Mutating a nanobody against the serine-protein kinase RsbW

The nanobody covered a mostly helical face of the serine-protein kinase RsbW, from the Bacteroidota/Chlorobiota group, where charged and hydrophobic side chains lay beside adjoining loops. Every structure and every change in binding described here was predicted by computation, and none was confirmed by experiment.

Target sequence: MEKINKIRVSSSTKNLAKLRNFIEKNAIDSGIDDSTINQIIMSVDEACTNIIKHAHKFNENETIDVETKSDKGQFKIILMYKGKGFDPNDLSSPDMKEYFNNFKVGGLGVPIMKKFMNKIEYVRLNSDKNFLTLIKYL

Starting nanobody: DVQLQESGGGLVQAGGSLRLSCAASGSTLSDGYVGWWRQAPGKEREFVARIFDGGYTFLADSVKGRFTISIDSAENTLALQMNRLKPEDTAVYYCFAIFDRDYWGQGTQVTVSS

A model of the two together, with the target as the first chain:
């Protein structure tokens, strides 16, 4: 049976430590080694920072829902958030162009996520609900 | 009100070392997304290094093994130790943080002569 763990945090960098602890605990419970946990945590940290800055524009009334799943030799982190999304797999999209312009550097968060995660999935539902899934093969 | 102030830049010969420091006021560095970025003449600003609580660090491939990033929690300062410097490291180095918005320091010039 699939184990599902969830947390909701307000969209603030002050909650990044709380999210890192949540991810670490769930990864340890899934038997993941420290080196892999560090890669996962760095990727989640970059993804959440992008959501805080770009989707929520630092509005702490917004929330980020984070869910972990461990099944079939994979560890997944699912980030659900409302607002403007970005698809890290489509570098030519208008959203990715705006992302690069606002950071004044090419793809900081996306390169880190792609370097450490085996697969990244992005789904946008309706006009404002976004699901970003970071997948690590175990 | 958050302010970031860099120091430690200067002129150094290739192979030398410099230590940059960024003093932060108005917020605790370990609560945010913090790191170092640099901009060489005629180039876009690029990522150098970042650190977060628990001692986790990430460095750009071009500086890995030569640069070390650290936070001094007692002094609330972010440091970048730069060893085996190359002329290609010549740039303005910026302390960067995200809390309730982006904060950039004014930058400190590092010039590496051959």

Numbering is sequential along each chain and follows no antibody scheme, and all mutations were in the binder. At the start, binder Tyr33 in CDR1 and Arg50 in CDR2 met the target's acidic patch at Asp45 and Glu46. Other CDR2 residues reached target Arg20, Asn38, Met42 and Phe116, while CDR3 met target Lys53 and Phe58. Each step was built on, and compared with, the best design so far, called the parent.

1. Introduced into the binder, p.Tyr33Met and p.Ile98Leu gave a lower predicted affinity. Binder Tyr33 had hydrogen-bonded to target Glu46 and rested against Thr49 and Leu108, while Ile98 in CDR3 lay against target Phe58. Methionine cannot donate that hydrogen bond, a possible cost, but the variant could not be placed reliably, so its contacts were unknown.

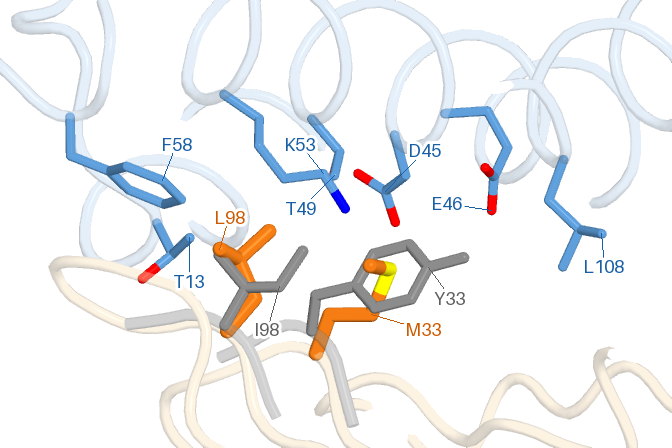
Binder p.Ile98Leu and p.Tyr33Met near target Glu46, Thr49 and Phe58, with old side chains gray, new ones orange and target residues blue. The close-ups each come from a single predicted structure, whose polar contacts are dashed; the text follows the consensus of the predictions, so the two can differ.

2. The variant with p.Tyr56Phe and p.Arg101Glu was predicted to bind more weakly than the parent. Tyr56 in CDR2 had hydrogen-bonded to target Asn38, and Arg101 in CDR3 had only grazed target Phe58. One mutation removed a hydroxyl and the other reversed a charge; without a trustworthy complex, neither could be singled out.

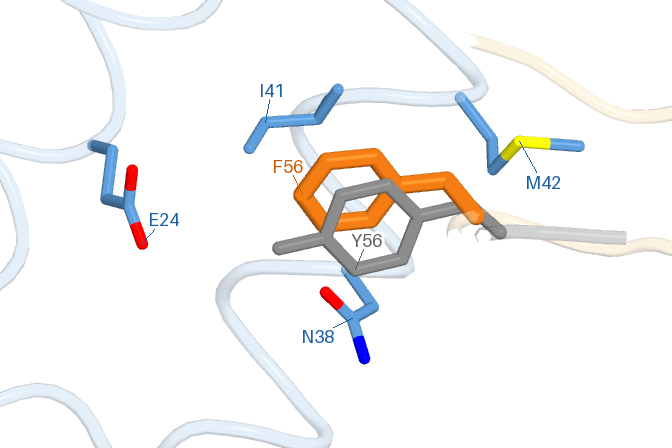
Binder p.Tyr56Phe beside target Glu24, Asn38, Ile41 and Met42.

3. For p.Asp31Glu and p.Tyr33Asn, both in CDR1, binding was expected to fall. Binder Asp31 had hardly reached target Thr13 and Lys14, whereas Tyr33 was well engaged. Asparagine is polar but probably too short to replace tyrosine against target Glu46 and Thr49, although the variant's position remained uncertain.

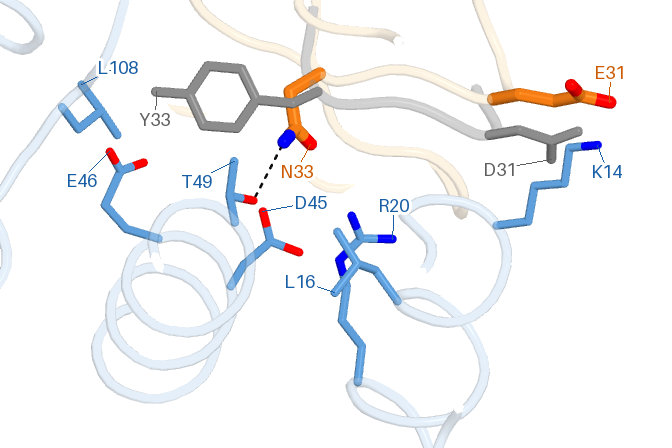
Binder p.Tyr33Asn and p.Asp31Glu with target Lys14, Glu46 and Thr49.

4. Checked in silico, p.Tyr56Phe with p.Ile98Met looked like an upgrade, and this variant became the parent. Binder Phe56 gave up the hydrogen bond to target Asn38 but stayed against it and also met Met42. Binder Met98 kept the contact with target Phe58 and added Thr49, Ile52 and Lys53, plausibly because its unbranched chain reaches farther than isoleucine. Binder Asp53 lost its salt bridge to target Arg20. Since p.Tyr56Phe had also appeared in step 2, its partner evidently mattered.

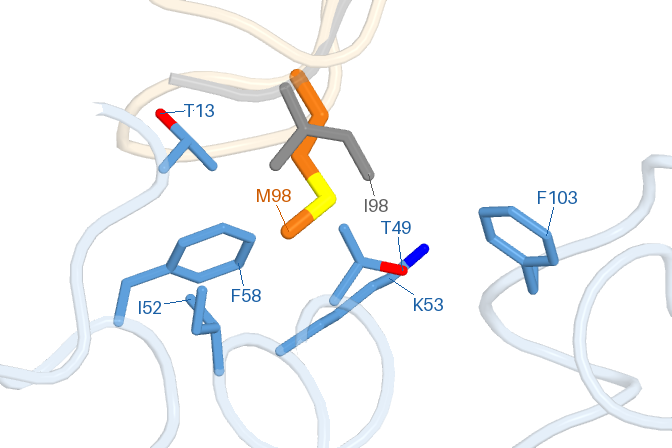
Binder p.Ile98Met among target Thr49, Ile52, Lys53 and Phe58.

5. Placed in the new parent, p.Phe52Ser and p.Arg101Tyr severely compromised the predicted affinity. Phe52 in CDR2 had covered target Arg20, Met42 and Asp45, while binder Arg101 lay at the margin. The pair removed one ring and added another, but no dependable structure showed which change was responsible.

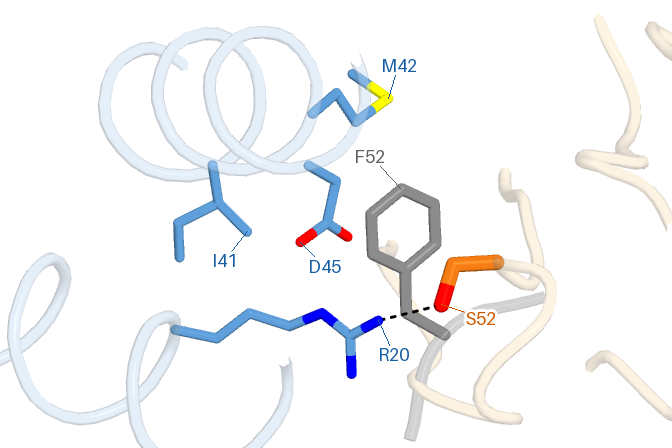
Binder p.Phe52Ser facing target Arg20, Ile41, Met42 and Asp45.

6. Against the parent, the variant with p.Phe56Tyr and p.Met98Phe was computed to bind far more weakly. It restored the original tyrosine near target Asn38 and put a rigid ring where binder Met98 had fitted among target Thr49, Ile52, Lys53 and Phe58. The ring may have suited that space poorly, though the new arrangement was unresolved.

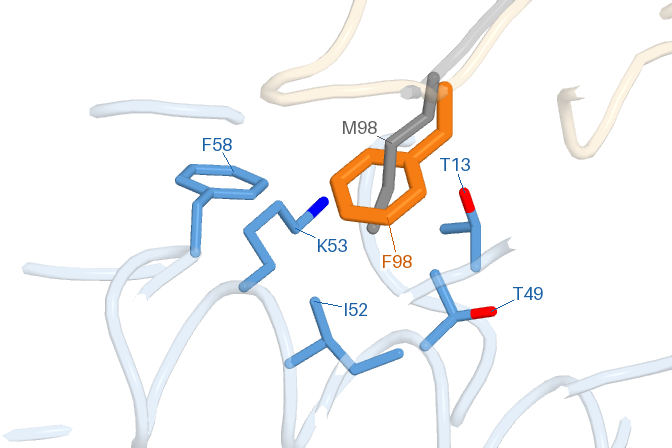
Binder p.Met98Phe with target Thr49, Ile52, Lys53 and Phe58.

7. For p.Tyr33Phe and p.Phe99Thr, the model expected binding to drop. Phenylalanine kept the ring of binder Tyr33 but lacked the hydroxyl that had bonded to target Glu46, hinting that this bond mattered. However, Phe99, which only brushed target Thr13 and Phe58, might have supported its own CDR3 loop. No reliable complex emerged.

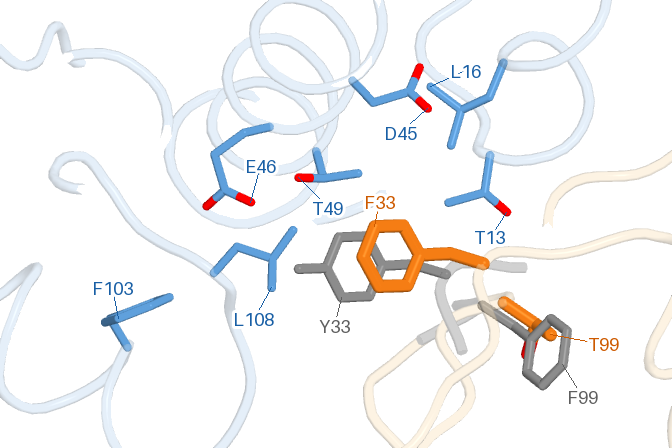
Binder p.Tyr33Phe and p.Phe99Thr near target Thr13, Glu46 and Thr49.

8. Assessed computationally, p.Asp100Ile with p.Arg101Met looked like a large downgrade. Both CDR3 residues had made only glancing contact with target Phe58, and the variant had no clear placement, so contacts did not explain the loss. Exchanging charged side chains for hydrophobic ones may have altered the loop's shape.

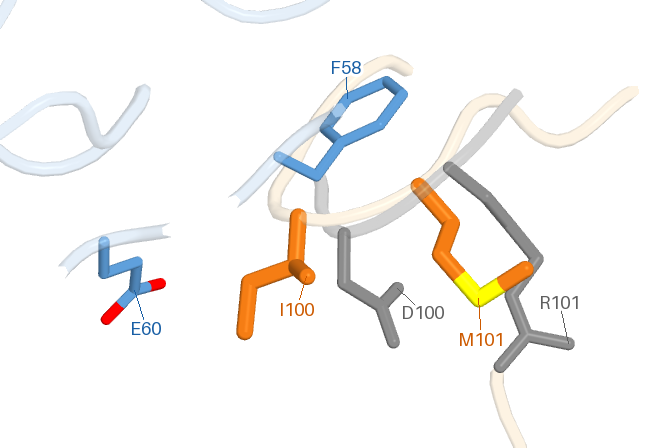
Binder p.Asp100Ile and p.Arg101Met, overlaid on the parent's pose, near target Phe58 and Glu60.

9. Introduced together, p.Asp53Pro and p.Asp102Arg gave a much lower predicted affinity. Asp102 in CDR3 had formed a salt bridge with target Lys53, which arginine would tend to repel. Binder Asp53 had touched target Ala17, and proline could have constrained the CDR2 backbone. Both explanations remained inferences, as the variant's geometry was uncertain.

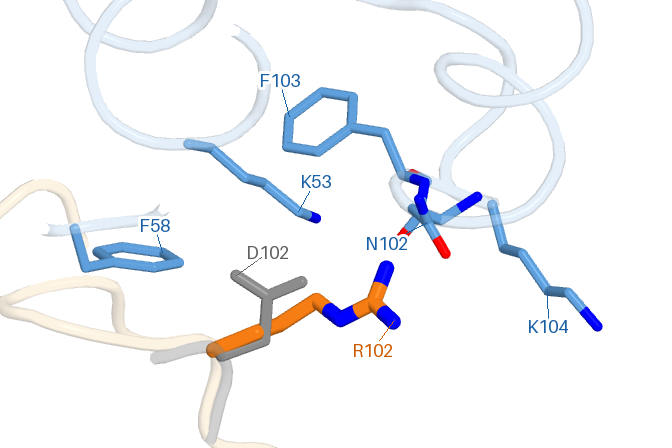
Binder p.Asp102Arg, overlaid on the parent's pose, near target Lys53, Phe58 and Lys104.

10. The variant carrying p.Arg50Tyr and p.Phe56Leu was modelled as a weaker binder than the parent. Binder Arg50 had formed salt bridges with target Asp45 and Glu46, despite lying near the like charge of Arg20. Neutral tyrosine could not keep those bridges, and leucine offered less surface to target Asn38 and Met42. The new contacts could not be established.

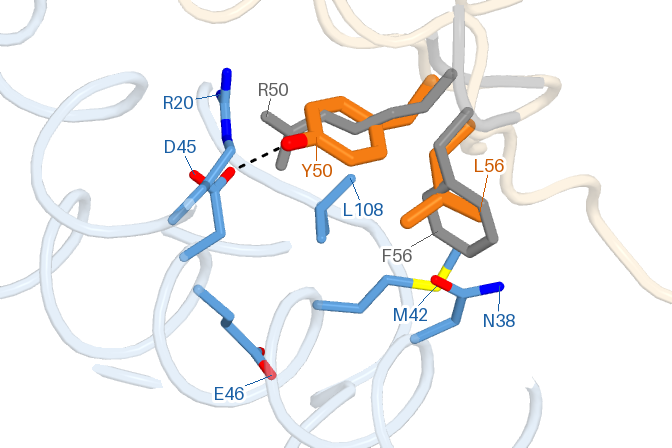
Binder p.Arg50Tyr and p.Phe56Leu with target Asn38, Met42, Asp45 and Glu46.

11. For p.Phe58Tyr and p.Asp100Glu, binding was expected to hold, and the parent was kept. Tyr58 in CDR2 retained the contacts with target Met42, Ile112 and Phe116, added Leu108 and hydrogen-bonded to Lys115. Binder Glu100 still only skimmed target Phe58, and binder Asp53 regained its salt bridge to target Arg20. The extra contacts brought no clear predicted gain.

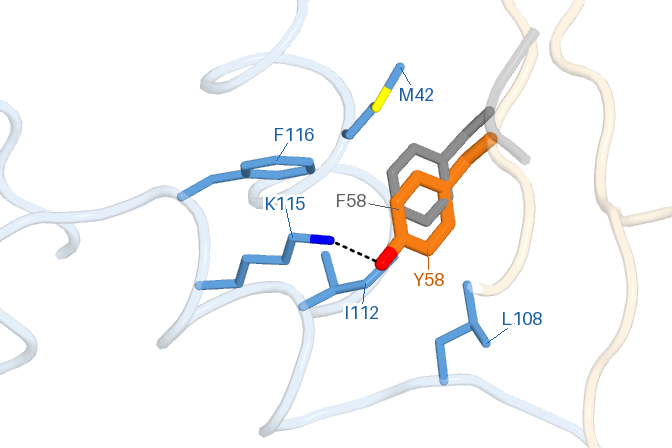
Binder p.Phe58Tyr against target Met42, Leu108, Ile112, Lys115 and Phe116.

12. Examined in silico, p.Phe52Lys with p.Phe99Tyr looked like a major downgrade. Lysine put a positive charge where the ring had lain against target Arg20 and Met42, which might have been unfavorable even with Asp45 nearby. The added hydroxyl at binder position 99 could also have contributed, and the variant could not be positioned with confidence.

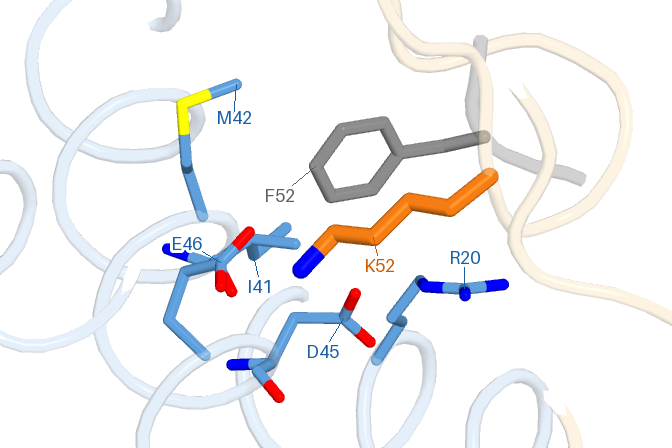
Binder p.Phe52Lys, overlaid on the parent's pose, beside target Arg20, Met42 and Asp45.

13. Built into the parent, p.Arg50Pro and p.Asp100Glu reduced the computed affinity. Proline removed the charge that had paired with target Asp45 and Glu46 and may have distorted the backbone. No credible complex was obtained, but p.Asp100Glu had been tolerated in step 11, making the loss of binder Arg50 the likelier cause.

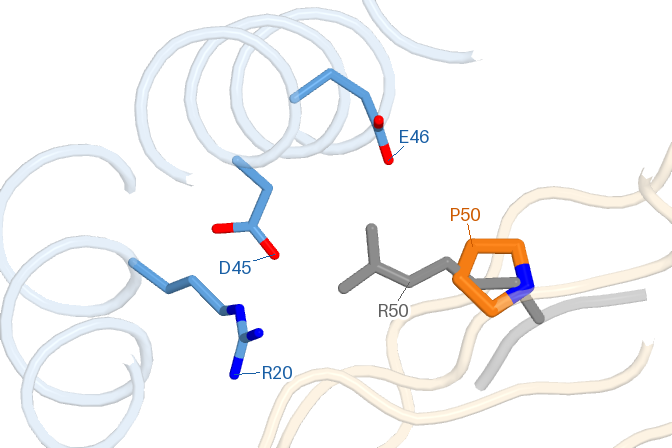
Binder p.Arg50Pro opposite target Arg20, Asp45 and Glu46.

14. Compared with the parent, the variant with p.Phe56Tyr and p.Met98Leu was predicted to bind much more weakly. Leucine is hydrophobic but branched and shorter than methionine, so it may not have spanned target Thr49, Ile52, Lys53 and Phe58. As in step 6, the placement was doubtful and the restored binder Tyr56 could have shared the blame.

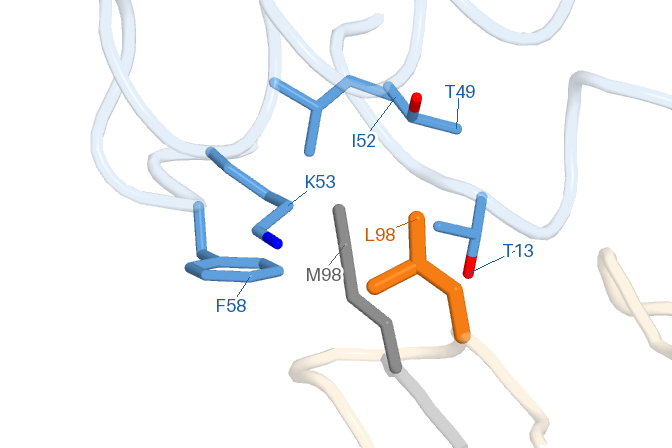
Binder p.Met98Leu among target Thr49, Ile52, Lys53 and Phe58.

15. For p.Tyr33Arg and p.Asp53Glu, the model expected binding to decline. Binder Arg33 replaced tyrosine's hydrogen bond to target Glu46 with salt bridges to Asp45 and Glu46 and a hydrogen bond to Thr49, while binder Glu53 stayed against target Ala17. Elsewhere, binder Phe58 lost target Ile112 and binder Met98 lost target Lys53. The charge pairing may have come at the expense of fit.

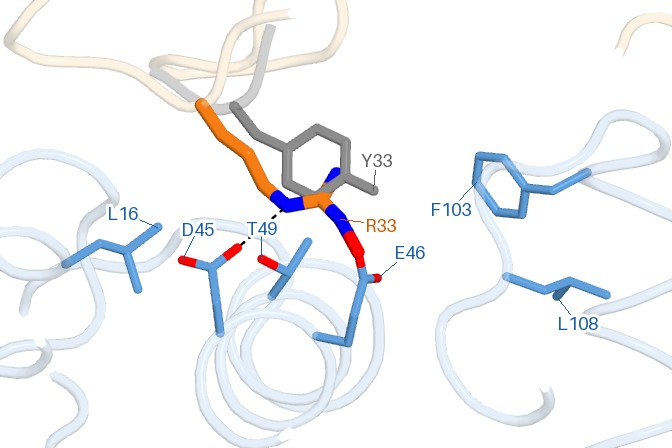
Binder p.Tyr33Arg near target Asp45, Glu46 and Thr49.

16. Checked by computation, p.Phe56Trp with p.Asp100Trp looked like a downgrade. Tryptophan may have been too bulky where binder Phe56 had met target Asn38 and Met42, or ill suited to the fringe of CDR3 near target Phe58. The modelled complex was too uncertain to decide.

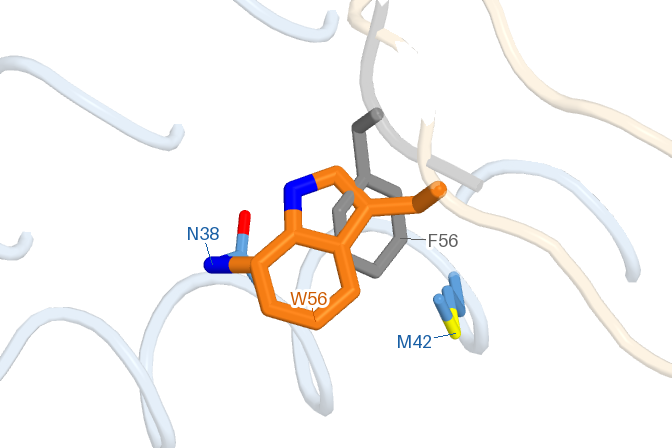
Binder p.Phe56Trp beside target Asn38 and Met42.

17. Introduced into CDR2, p.Phe52Ser and p.Phe58Asn greatly improved the predicted affinity, and this variant became the parent. Binder Ser52 kept target Arg20 but released Met42 and Asp45; binder Asn58 kept target Met42 and Phe116 but released Ile112. Hydrogen bonds involving backbone appeared between binder Asp31 and target Lys14, and between binder Asp53 and target Arg20. Binder Arg50 gained contact with target Met42, although binder Met98 lost target Ile52. Smaller side chains perhaps let the loops settle closer. The same parent had fared badly with p.Phe52Ser in step 5, so the serine's partner mattered.

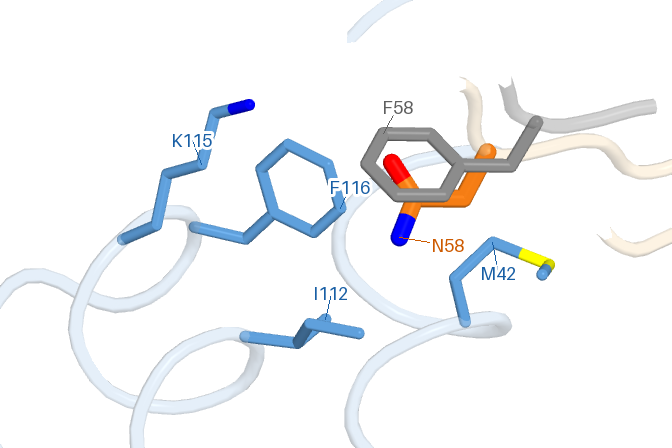
Binder p.Phe58Asn with target Met42, Ile112, Lys115 and Phe116.

18. The variant with p.Arg50Gly and p.Phe99Trp was predicted to bind far more weakly than this new parent. Glycine removed the side chain that had lain against target Met42 and paired with Asp45 and Glu46. That seemed the likelier cost, but the larger ring at peripheral binder position 99 could not be excluded, and no reliable binding arrangement was found.

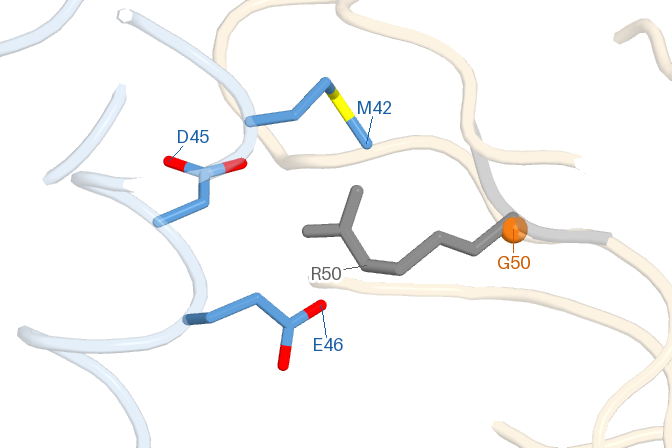
Binder p.Arg50Gly, overlaid on the parent's pose, near target Met42, Asp45 and Glu46.

The best design overall came from step 17 and carried p.Phe52Ser, p.Tyr56Phe, p.Phe58Asn and p.Ile98Met. It was predicted to bind far better than the starting nanobody, with a confidently modelled interface.

Final nanobody: DVQLQESGGGLVQAGGSLRLSCAASGSTLSDGYVGWWRQAPGKEREFVARISDGGFTNLADSVKGRFTISIDSAENTLALQMNRLKPEDTAVYYCFAMFDRDYWGQGTQVTVSS

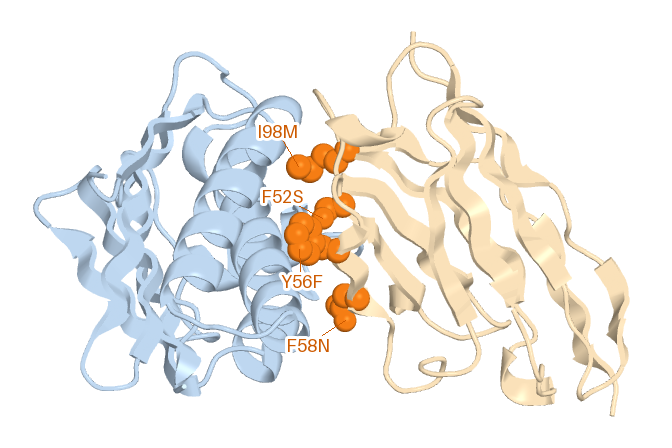
The whole final complex, with the target pale blue, the binder pale orange and side chains that differ from the start as orange spheres.

The predictions favored a binder that met target Asp45 and Glu46 with arginine at position 50, supported by a tyrosine at 33 that hydrogen-bonded to target Glu46 and covered Thr49. Every variant replacing either did worse, though each carried another mutation. Around this center, binder Glu44, Asp61 and Asp102 paired with target Lys104, Lys115 and Lys53, respectively, and framework Trp37 and Trp104 lay against target Gly106 and Val105.

For shape, the predictions favored flexible methionine at binder position 98, against target Thr49, Lys53 and Phe58, together with phenylalanine at binder position 56, against target Glu24, Asn38 and Ile41. They also favored small polar residues at binder positions 52 and 58, taken as a pair. In the combinations tried, they disfavored leucine or phenylalanine at binder position 98, leucine or tryptophan at 56, positive charge at 52 or 102, and hydrophobic replacements at 100 and 101. Added contacts alone were a poor guide, since the largest predicted gain came with smaller side chains.